A nanobody against an EthD family reductase

The starting design is a nanobody that lies across a helix and a neighboring strand of its target, an EthD family reductase. All complexes described here are modeled, and the binding outcomes are predicted from them rather than measured.

Target sequence: MFKAMIMLTRRDDLTHEQFAHWWLQEHAPMARELPDVRRIVFNLVEQTPDAPCDGITELWFDSREEFDAAYATEIGKNVAADSLAHLTSRLRLFVDEQSVA

Starting nanobody: EVQLVESGGRLVRTGGSLRLSCAASGSVSDITEMGWFRQAPGKEREVVALIYPDGDSTWHADFVKGRFTISRDNAKNTVYLQMNSLKPEDTAVYYCAAFGEGGPFGYWGQGTQVTVSS

In silico complex, binder last:
Amino acid sequence: MFKAMIMLTRRDDLTHEQFAHWWLQEHAPMARELPDVRRIVFNLVEQTPDAPCDGITELWFDSREEFDAAYATEIGKNVAADSLAHLTSRLRLFVDEQSVA
Amino acid sequence: EVQLVESGGRLVRTGGSLRLSCAASGSVSDITEMGWFRQAPGKEREVVALIYPDGDSTWHADFVKGRFTISRDNAKNTVYLQMNSLKPEDTAVYYCAAFGEGGPFGYWGQGTQVTVSS
């Protein structure tokens, strides 16, 4: 199982509420259509002065190759473009998930 | 750190053409997408086109397909936006941006103004 974590920082002209509305109500339905995605979780980050980002997306695929292929499709490109239109930054981390309990 | 410098924005007539340039410098190795964004007064910023570093894979927004073409020159670390058949609604500040994986994230230029007159 392959896992990506994506840290999202909203556009400067968006409030946290506007970001959450777009992300959960408009973007999430698009993201659900990514080919071959196994699971998607959206995490709204607690609003504090020191928060490093506004949201964290977790994506599970069978492999890195399936992750790359999903984002190479027209659907995947539209998902990525929609994200980038609402963000000032995006950081993708590819992790080796280890279950501890 | 990645630095992005746009150039080429100017006033052109409807139906004209223009090429924007974005020179990238610094720590460019982890970039996954570079692209052009635009923002007109009173409107939300929108993605115009994206290009990927591993090849000539590109994406263009529907409102520019057939008119705008993103390209890159790897030797110069420069991304271009060729804009043809310009319309007044293309008037905006155009921003270059770069996004990474595994490390650095969003970097933005200062923007270059494109104005299309009737």

Numbering runs sequentially along each chain and follows no antibody scheme. Binder residues Phe37, Val47, Leu50, Trp59 and Phe99 cover a nonpolar patch formed by Ala81, Leu84 and Ala85 of the target helix. CDR3 follows the target strand from Ser89 to Phe94, and Glu33 of CDR1 forms a salt bridge with target Arg90. Each variant is made from the best design so far, called the template, and all substitutions are in the binder.

The first variant is E33Q+P104I+F105I. It removes the charge facing target Arg90 and replaces Pro104, which grazes target Leu91, and Phe105, which rests on target Ser89. The calculation strongly disfavors it and finds no reliable placement. Loss of the salt bridge may contribute, but the substitutions cannot be judged separately.

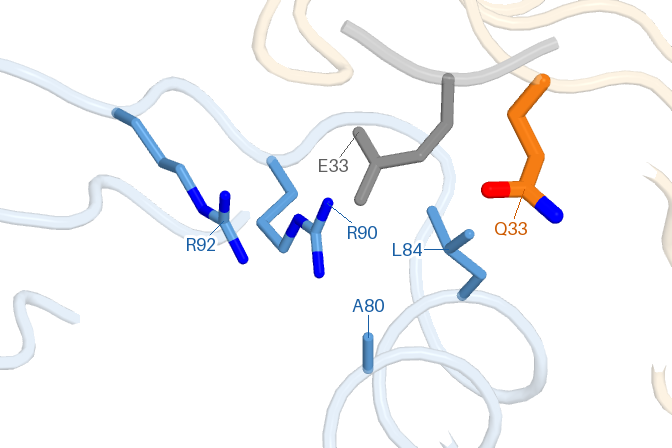
E33Q, with the old side chain gray, the new one orange, and target Ala80, Leu84, Arg90 and Arg92 blue. Dashes in these pictures mark polar contacts in a single prediction; the text counts only contacts that most of the models share.

E33Y+W59S replaces the same glutamate along with Trp59 of CDR2, which lies against target Lys77 and Ala81 and hydrogen-bonds to Asn78. This variant is heavily disfavored, and its binding geometry is uncertain. Tyrosine lacks the negative charge and serine the broad ring, and either loss could matter.

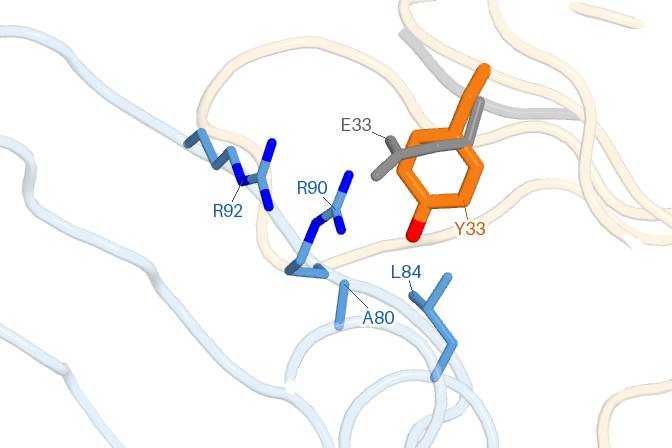
E33Y, laid onto the template's pose, near target Leu84, Arg90 and Arg92.

L50M+T58Y+W59Y changes Trp59 with two CDR2 neighbors: Leu50, which touches target Ala81 and Leu84, and Thr58, whose backbone bonds to target Lys77. The calculation favors the template by far and cannot dock the variant convincingly. Keeping an aromatic ring at binder position 59 is not sufficient in this combination.

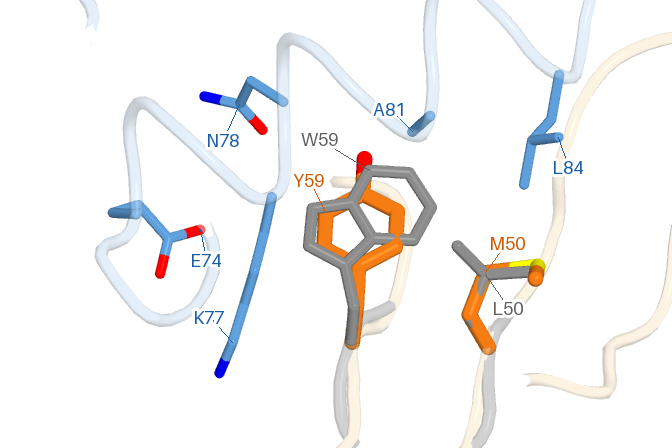
W59Y and L50M, laid onto the template's pose, near target Lys77, Asn78, Ala81 and Leu84.

In W59S+F99I+G103A, the tryptophan is replaced along with Phe99, which meets target Leu84, and Gly103, at the edge of target Leu91. The result is strongly disfavored, with no dependable model of the complex. Removing both rings plausibly leaves the helix poorly covered.

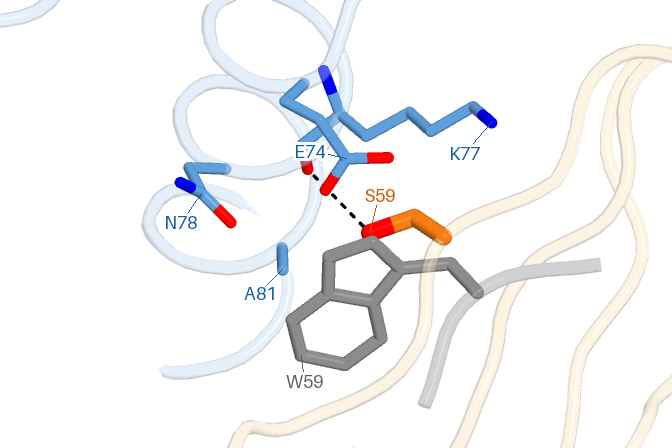
W59S beside target Glu74, Lys77, Asn78 and Ala81.

E33D+F99L+F105I shortens the acid paired with target Arg90 and exchanges the rings on target Leu84 and Ser89 for aliphatic groups. It is disfavored by a wide margin, and its position is unresolved. Since charge and nonpolar character are retained, reach and shape may be what is missing.

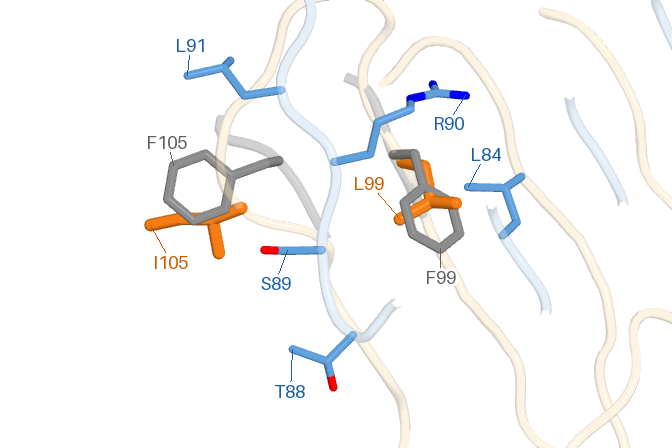
F105I and F99L, laid onto the template's pose, near target Leu84, Thr88 and Ser89.

L50Y+G106I enlarges Leu50, over target Ala81 and Leu84, and Gly106, which skims target Thr88 through Arg90. The calculation has no clear preference, so the template stays. Binder Tyr50 keeps the helix contacts and bonds to the backbone of target Lys77, while binder Ile106 meets target Thr88 and Ser89. Hydrogen bonds from binder Thr32, Arg45 and Trp108 disappear, perhaps offsetting the gains.

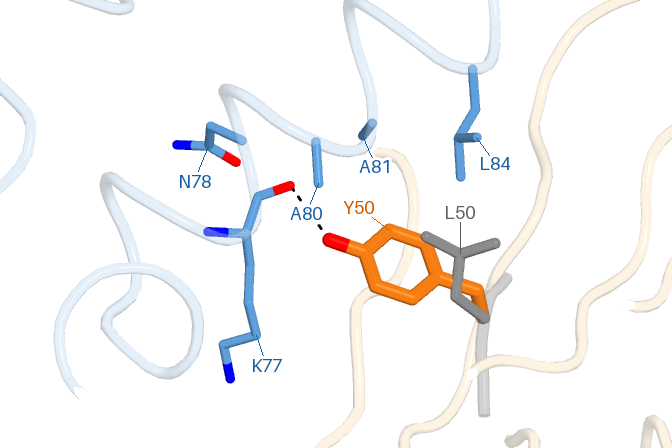
L50Y beside target Lys77, Ala81 and Leu84.

E33R alone reverses the charge of the residue paired with target Arg90. It is strongly disfavored and yields no trustworthy arrangement. Here the effect belongs to one position, and the likely cause is that a bulky cation now faces an arginine that the glutamate attracted.

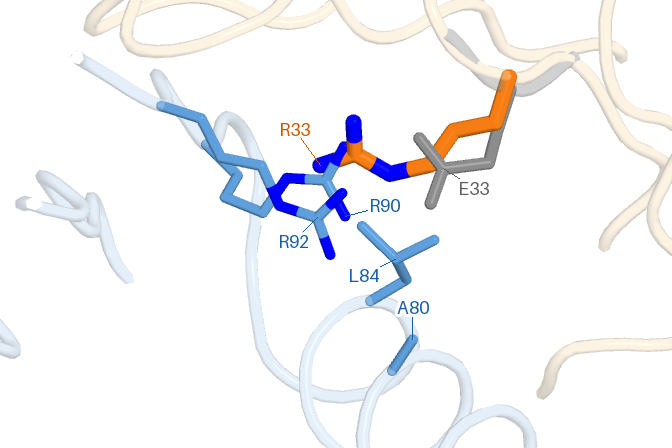
E33R, laid onto the template's pose, near target Leu84, Arg90 and Arg92.

S57D+F99S+G100V takes the ring off target Leu84 and alters Ser57 and Gly100, which lightly touch target Lys77 and Arg90, respectively. The calculation disfavors it sharply, leaving its contacts unknown. A small polar serine would probably be a poor partner for the leucine.

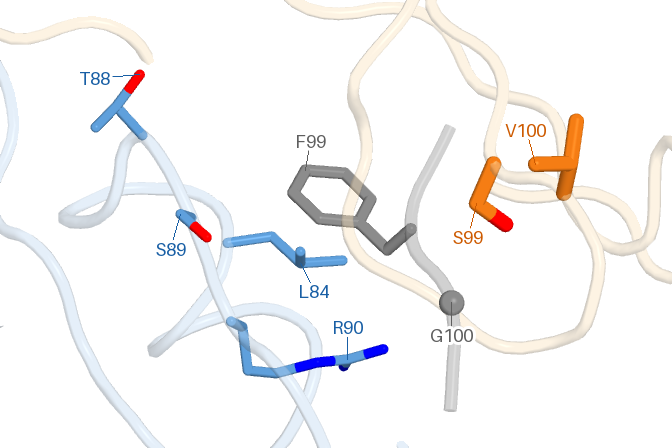
F99S and G100V beside target Leu84, Thr88, Ser89 and Arg90.

T58N+W59P changes the adjacent residues that engage target Lys77, Asn78 and Ala81. This pair is also heavily disfavored, without a credible binding mode. Proline removes the indole and restricts the backbone, which may disturb the neighboring hydrogen bond too.

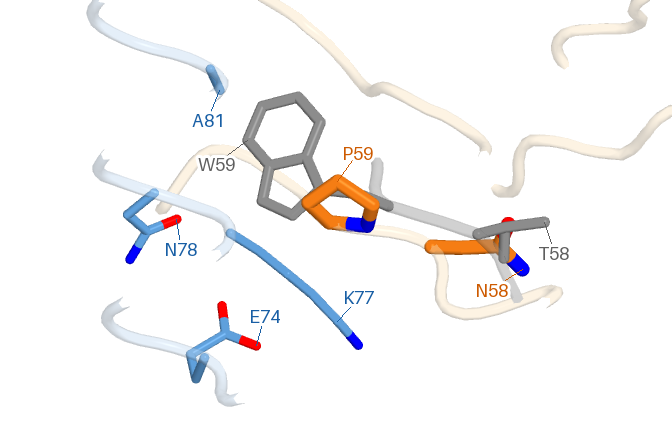
W59P and T58N beside target Lys77, Asn78 and Ala81.

E101D shortens a CDR3 glutamate that forms a salt bridge with target Arg64 and leans on target Arg92 and Phe94. The variant is favored by the calculation and becomes the template. Binder Asp101 only brushes target Leu91, Arg92 and Phe94, and binder Thr32 loses its bond to target Arg90. These contacts do not explain the gain.

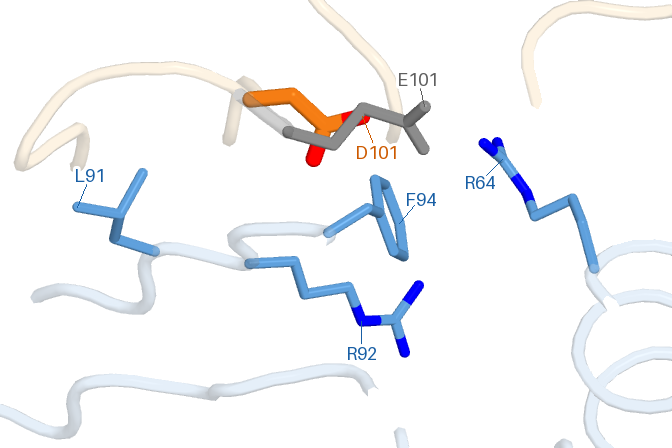
E101D beside target Arg64, Leu91, Arg92 and Phe94.

F99L+P104G replaces the ring on target Leu84 and the proline lying loosely by target Ser89 and Leu91. It is strongly disfavored, and no placement can be trusted. Reduced helix coverage together with a more flexible loop is one possible reason.

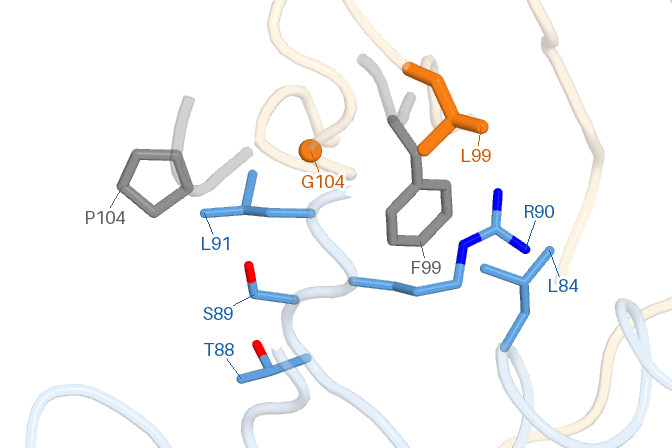
F99L and P104G beside target Leu84, Ser89, Arg90 and Leu91.

G55I+G102L+G103D gives side chains to three glycines. Gly55 in CDR2 has no regular partner, while Gly102 and Gly103 graze target Leu91, the former also Arg92. The calculation strongly favors this variant, and all three substitutions enter the template. Binder Ile55 reaches target Ala72, whereas binder Leu102 and Asp103 touch the strand only lightly. Binder Glu33 gains contact with target Leu84, and binder Thr32 regains its bond to target Arg90, although binder Glu44 and Arg45 disengage from target Arg11. Added nonpolar contact, an acid near the arginines and stiffer loops could each contribute.

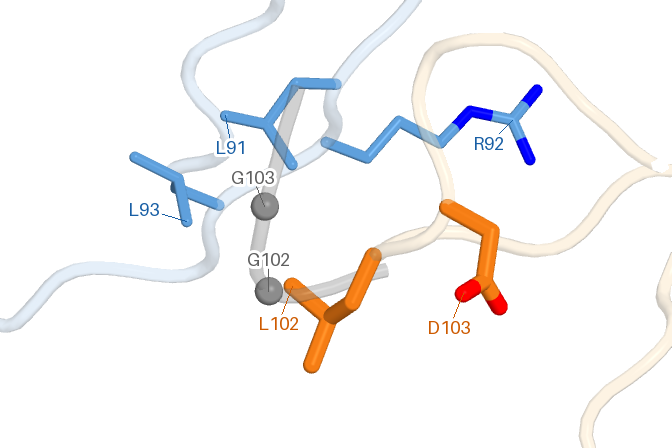
G102L and G103D beside target Leu91, Arg92 and Leu93.

E33D+Y52F+P104G acts on both helix and strand. In this template, Glu33 touches target Leu84 and bridges Arg90 and Arg92. Binder Tyr52 rests on target Lys77 and bonds to its backbone, and binder Pro104 touches target Leu91 and shares a backbone hydrogen bond with Arg90. The combination is heavily disfavored. Binder Phe52 lies on target Lys77 and Ala80, and the backbone of binder Gly104 bonds to target Ser89, but Asp33 keeps only the bridge to target Arg90. The acid's shorter reach is a possible cause.

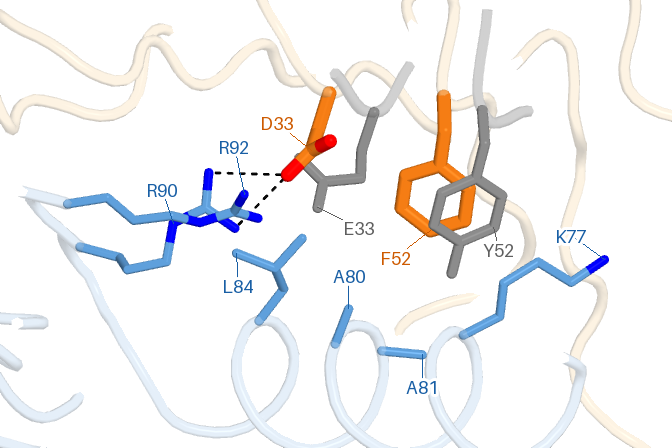
E33D and Y52F beside target Lys77, Ala80, Leu84, Arg90 and Arg92.

T32Y+Y52I+T58E replaces the threonine bonded to target Arg90 and two partners of target Lys77. The calculation disfavors it by a large margin. Binder Glu58 preserves the backbone bond, but Tyr32 loses its hydrogen bond and Ile52 has no lasting contact. Binder Glu33 and Ile55 also lose contacts, suggesting a wider shift in fit.

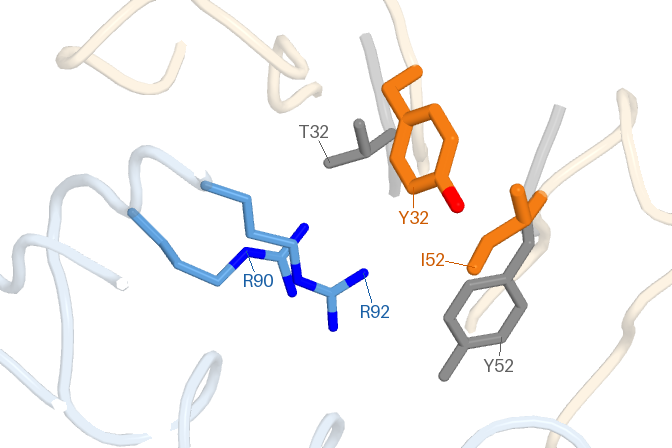
T32Y and Y52I, with the template laid onto the new pose, and target Arg90 and Arg92.

Y52E+T58E+F105Y puts acids at those same positions by target Lys77 and adds a hydroxyl to the ring on target Ser89. It too is strongly disfavored. Neither acid forms a salt bridge with the lysine, binder Tyr105 makes only glancing contact, and binder Glu33 loses target Leu84 and Arg92. Opposite charge nearby seems a poor replacement for a fitted ring, though that substitution is not isolated.

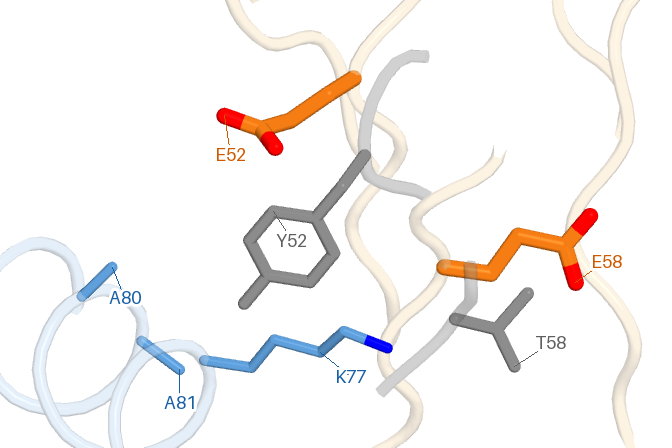
Y52E and T58E beside target Lys77, Ala80 and Ala81.

Y52F+P104G again replaces the tyrosine on target Lys77 and the proline by target Arg90 and Leu91, this time retaining Glu33. Favored by the calculation, it becomes the template. Binder Phe52 covers target Lys77 and Ala80, the backbone of binder Gly104 bonds to target Ser89 and Arg90, and binder Glu44 recovers its salt bridge with target Arg11. Glycine may let this version of CDR3 settle against the strand, though the two substitutions share the credit. The heavily disfavored E33D+Y52F+P104G differs only at position 33, which pins that result on the shorter acid.

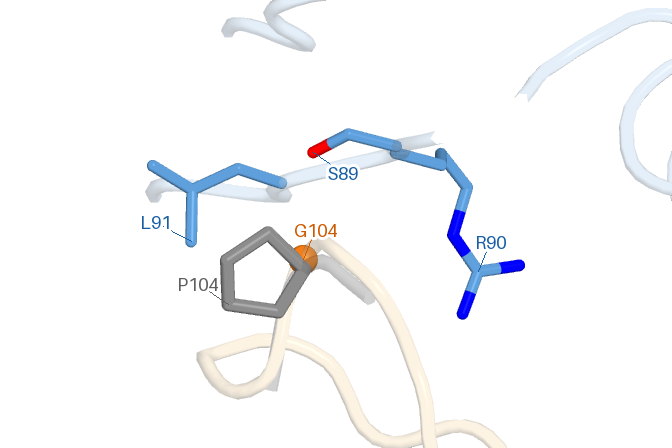
P104G beside target Ser89, Arg90 and Leu91.

L50H+S57D+D101G changes the leucine on target Ala81 and the serine now hydrogen-bonded to target Lys77. It also removes binder Asp101, which in this template lies on target Phe94 and holds Arg92 by both backbone and charge. The variant is strongly disfavored and cannot be positioned with confidence. A polar ring on the nonpolar patch and loss of the acid are both plausible causes.

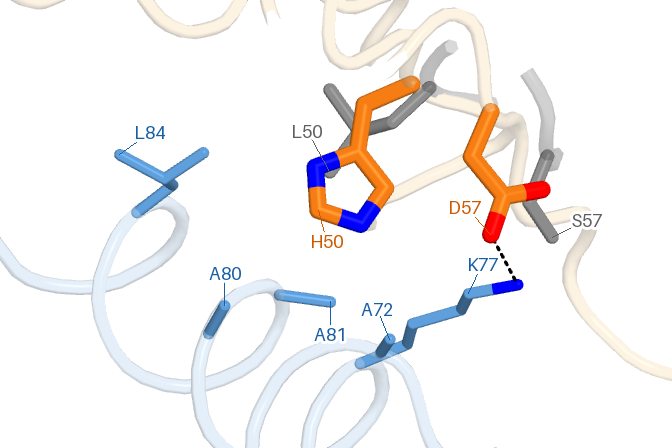
L50H and S57D beside target Ala72, Lys77, Ala81 and Leu84.

E33D+F99L shrinks two residues touching target Leu84, of which the glutamate also bridges target Arg90 and Arg92. The calculation sharply disfavors the pair. Binder Leu99 still meets the leucine, but Asp33 again reaches only target Arg90, and binder Gly100 and Asp101 lose backbone bonds to the strand. This fits a need for glutamate's length, while the share of F99L remains unknown.

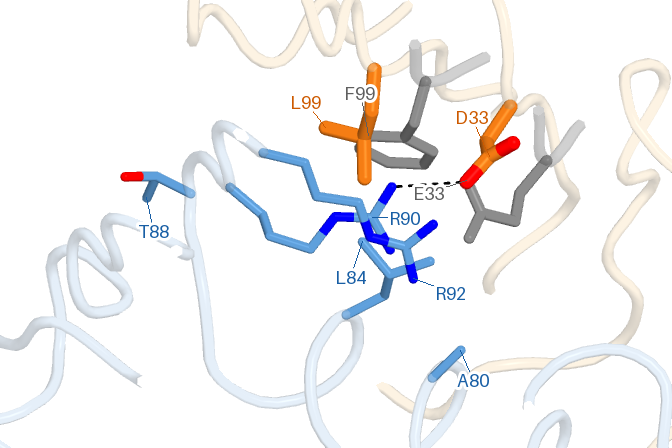
E33D and F99L beside target Leu84, Arg90 and Arg92.

S57E+G100Q+G104T replaces the serine bonded to target Lys77 and two glycines whose backbones bond to target Arg90, the latter also to Ser89. It is heavily disfavored. Binder Glu57 gains a salt bridge with target Lys77 and contact with Ala72, yet binder Gln100 and Thr104 both lose their bonds to target Arg90. The added side chains probably hinder close approach to the strand.

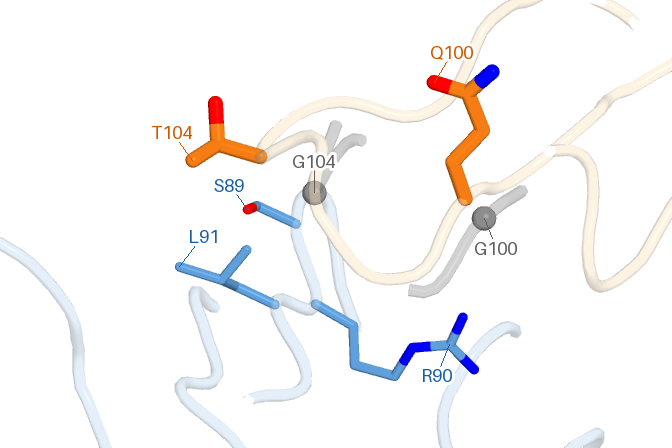
G104T and G100Q beside target Ser89, Arg90 and Leu91.

The best design carries Y52F+G55I+E101D+G102L+G103D+P104G. The calculation strongly favors it over the start and models its interface with confidence.

Its sequence is: EVQLVESGGRLVRTGGSLRLSCAASGSVSDITEMGWFRQAPGKEREVVALIFPDIDSTWHADFVKGRFTISRDNAKNTVYLQMNSLKPEDTAVYYCAAFGDLDGFGYWGQGTQVTVSS

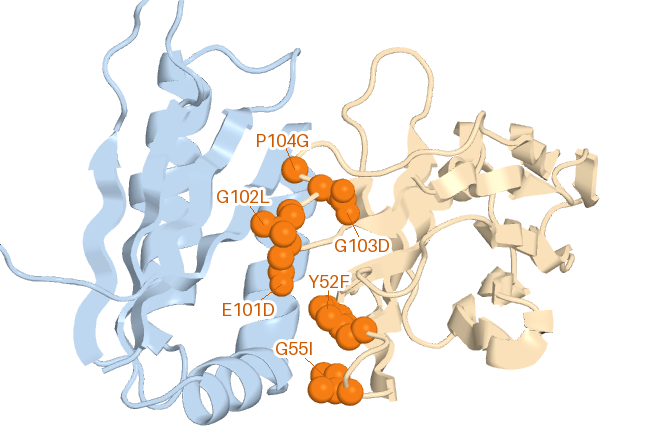
The final complex, with the target pale blue, the binder pale orange and the side chains that differ from the start as orange spheres.

Against this target, the predictions favor nonpolar coverage of the helix combined with acids and backbone hydrogen bonds along the strand. The clearest preference is for glutamate at binder position 33, long enough to reach both target Arg90 and Arg92. Binder Phe37, Val47, Leu50, Phe52, Trp59 and Phe99 cover the target from Lys77 to Ala85, and binder Ile55 extends this surface to target Ala72. In CDR3, the favored arrangement has glycines at 100 and 104, aspartates at 101 and 103, and nonpolar Leu102 and Phe105 against the strand.

The predictions argue against shortening or reversing the acid at binder position 33. They also discourage replacing binder Trp59, Phe99 or Phe105, removing the ring at 52, or enlarging the glycines at 100 and 104, although that evidence comes from combined substitutions. No variant that adds an acid near target Lys77 is favored, even when the salt bridge forms.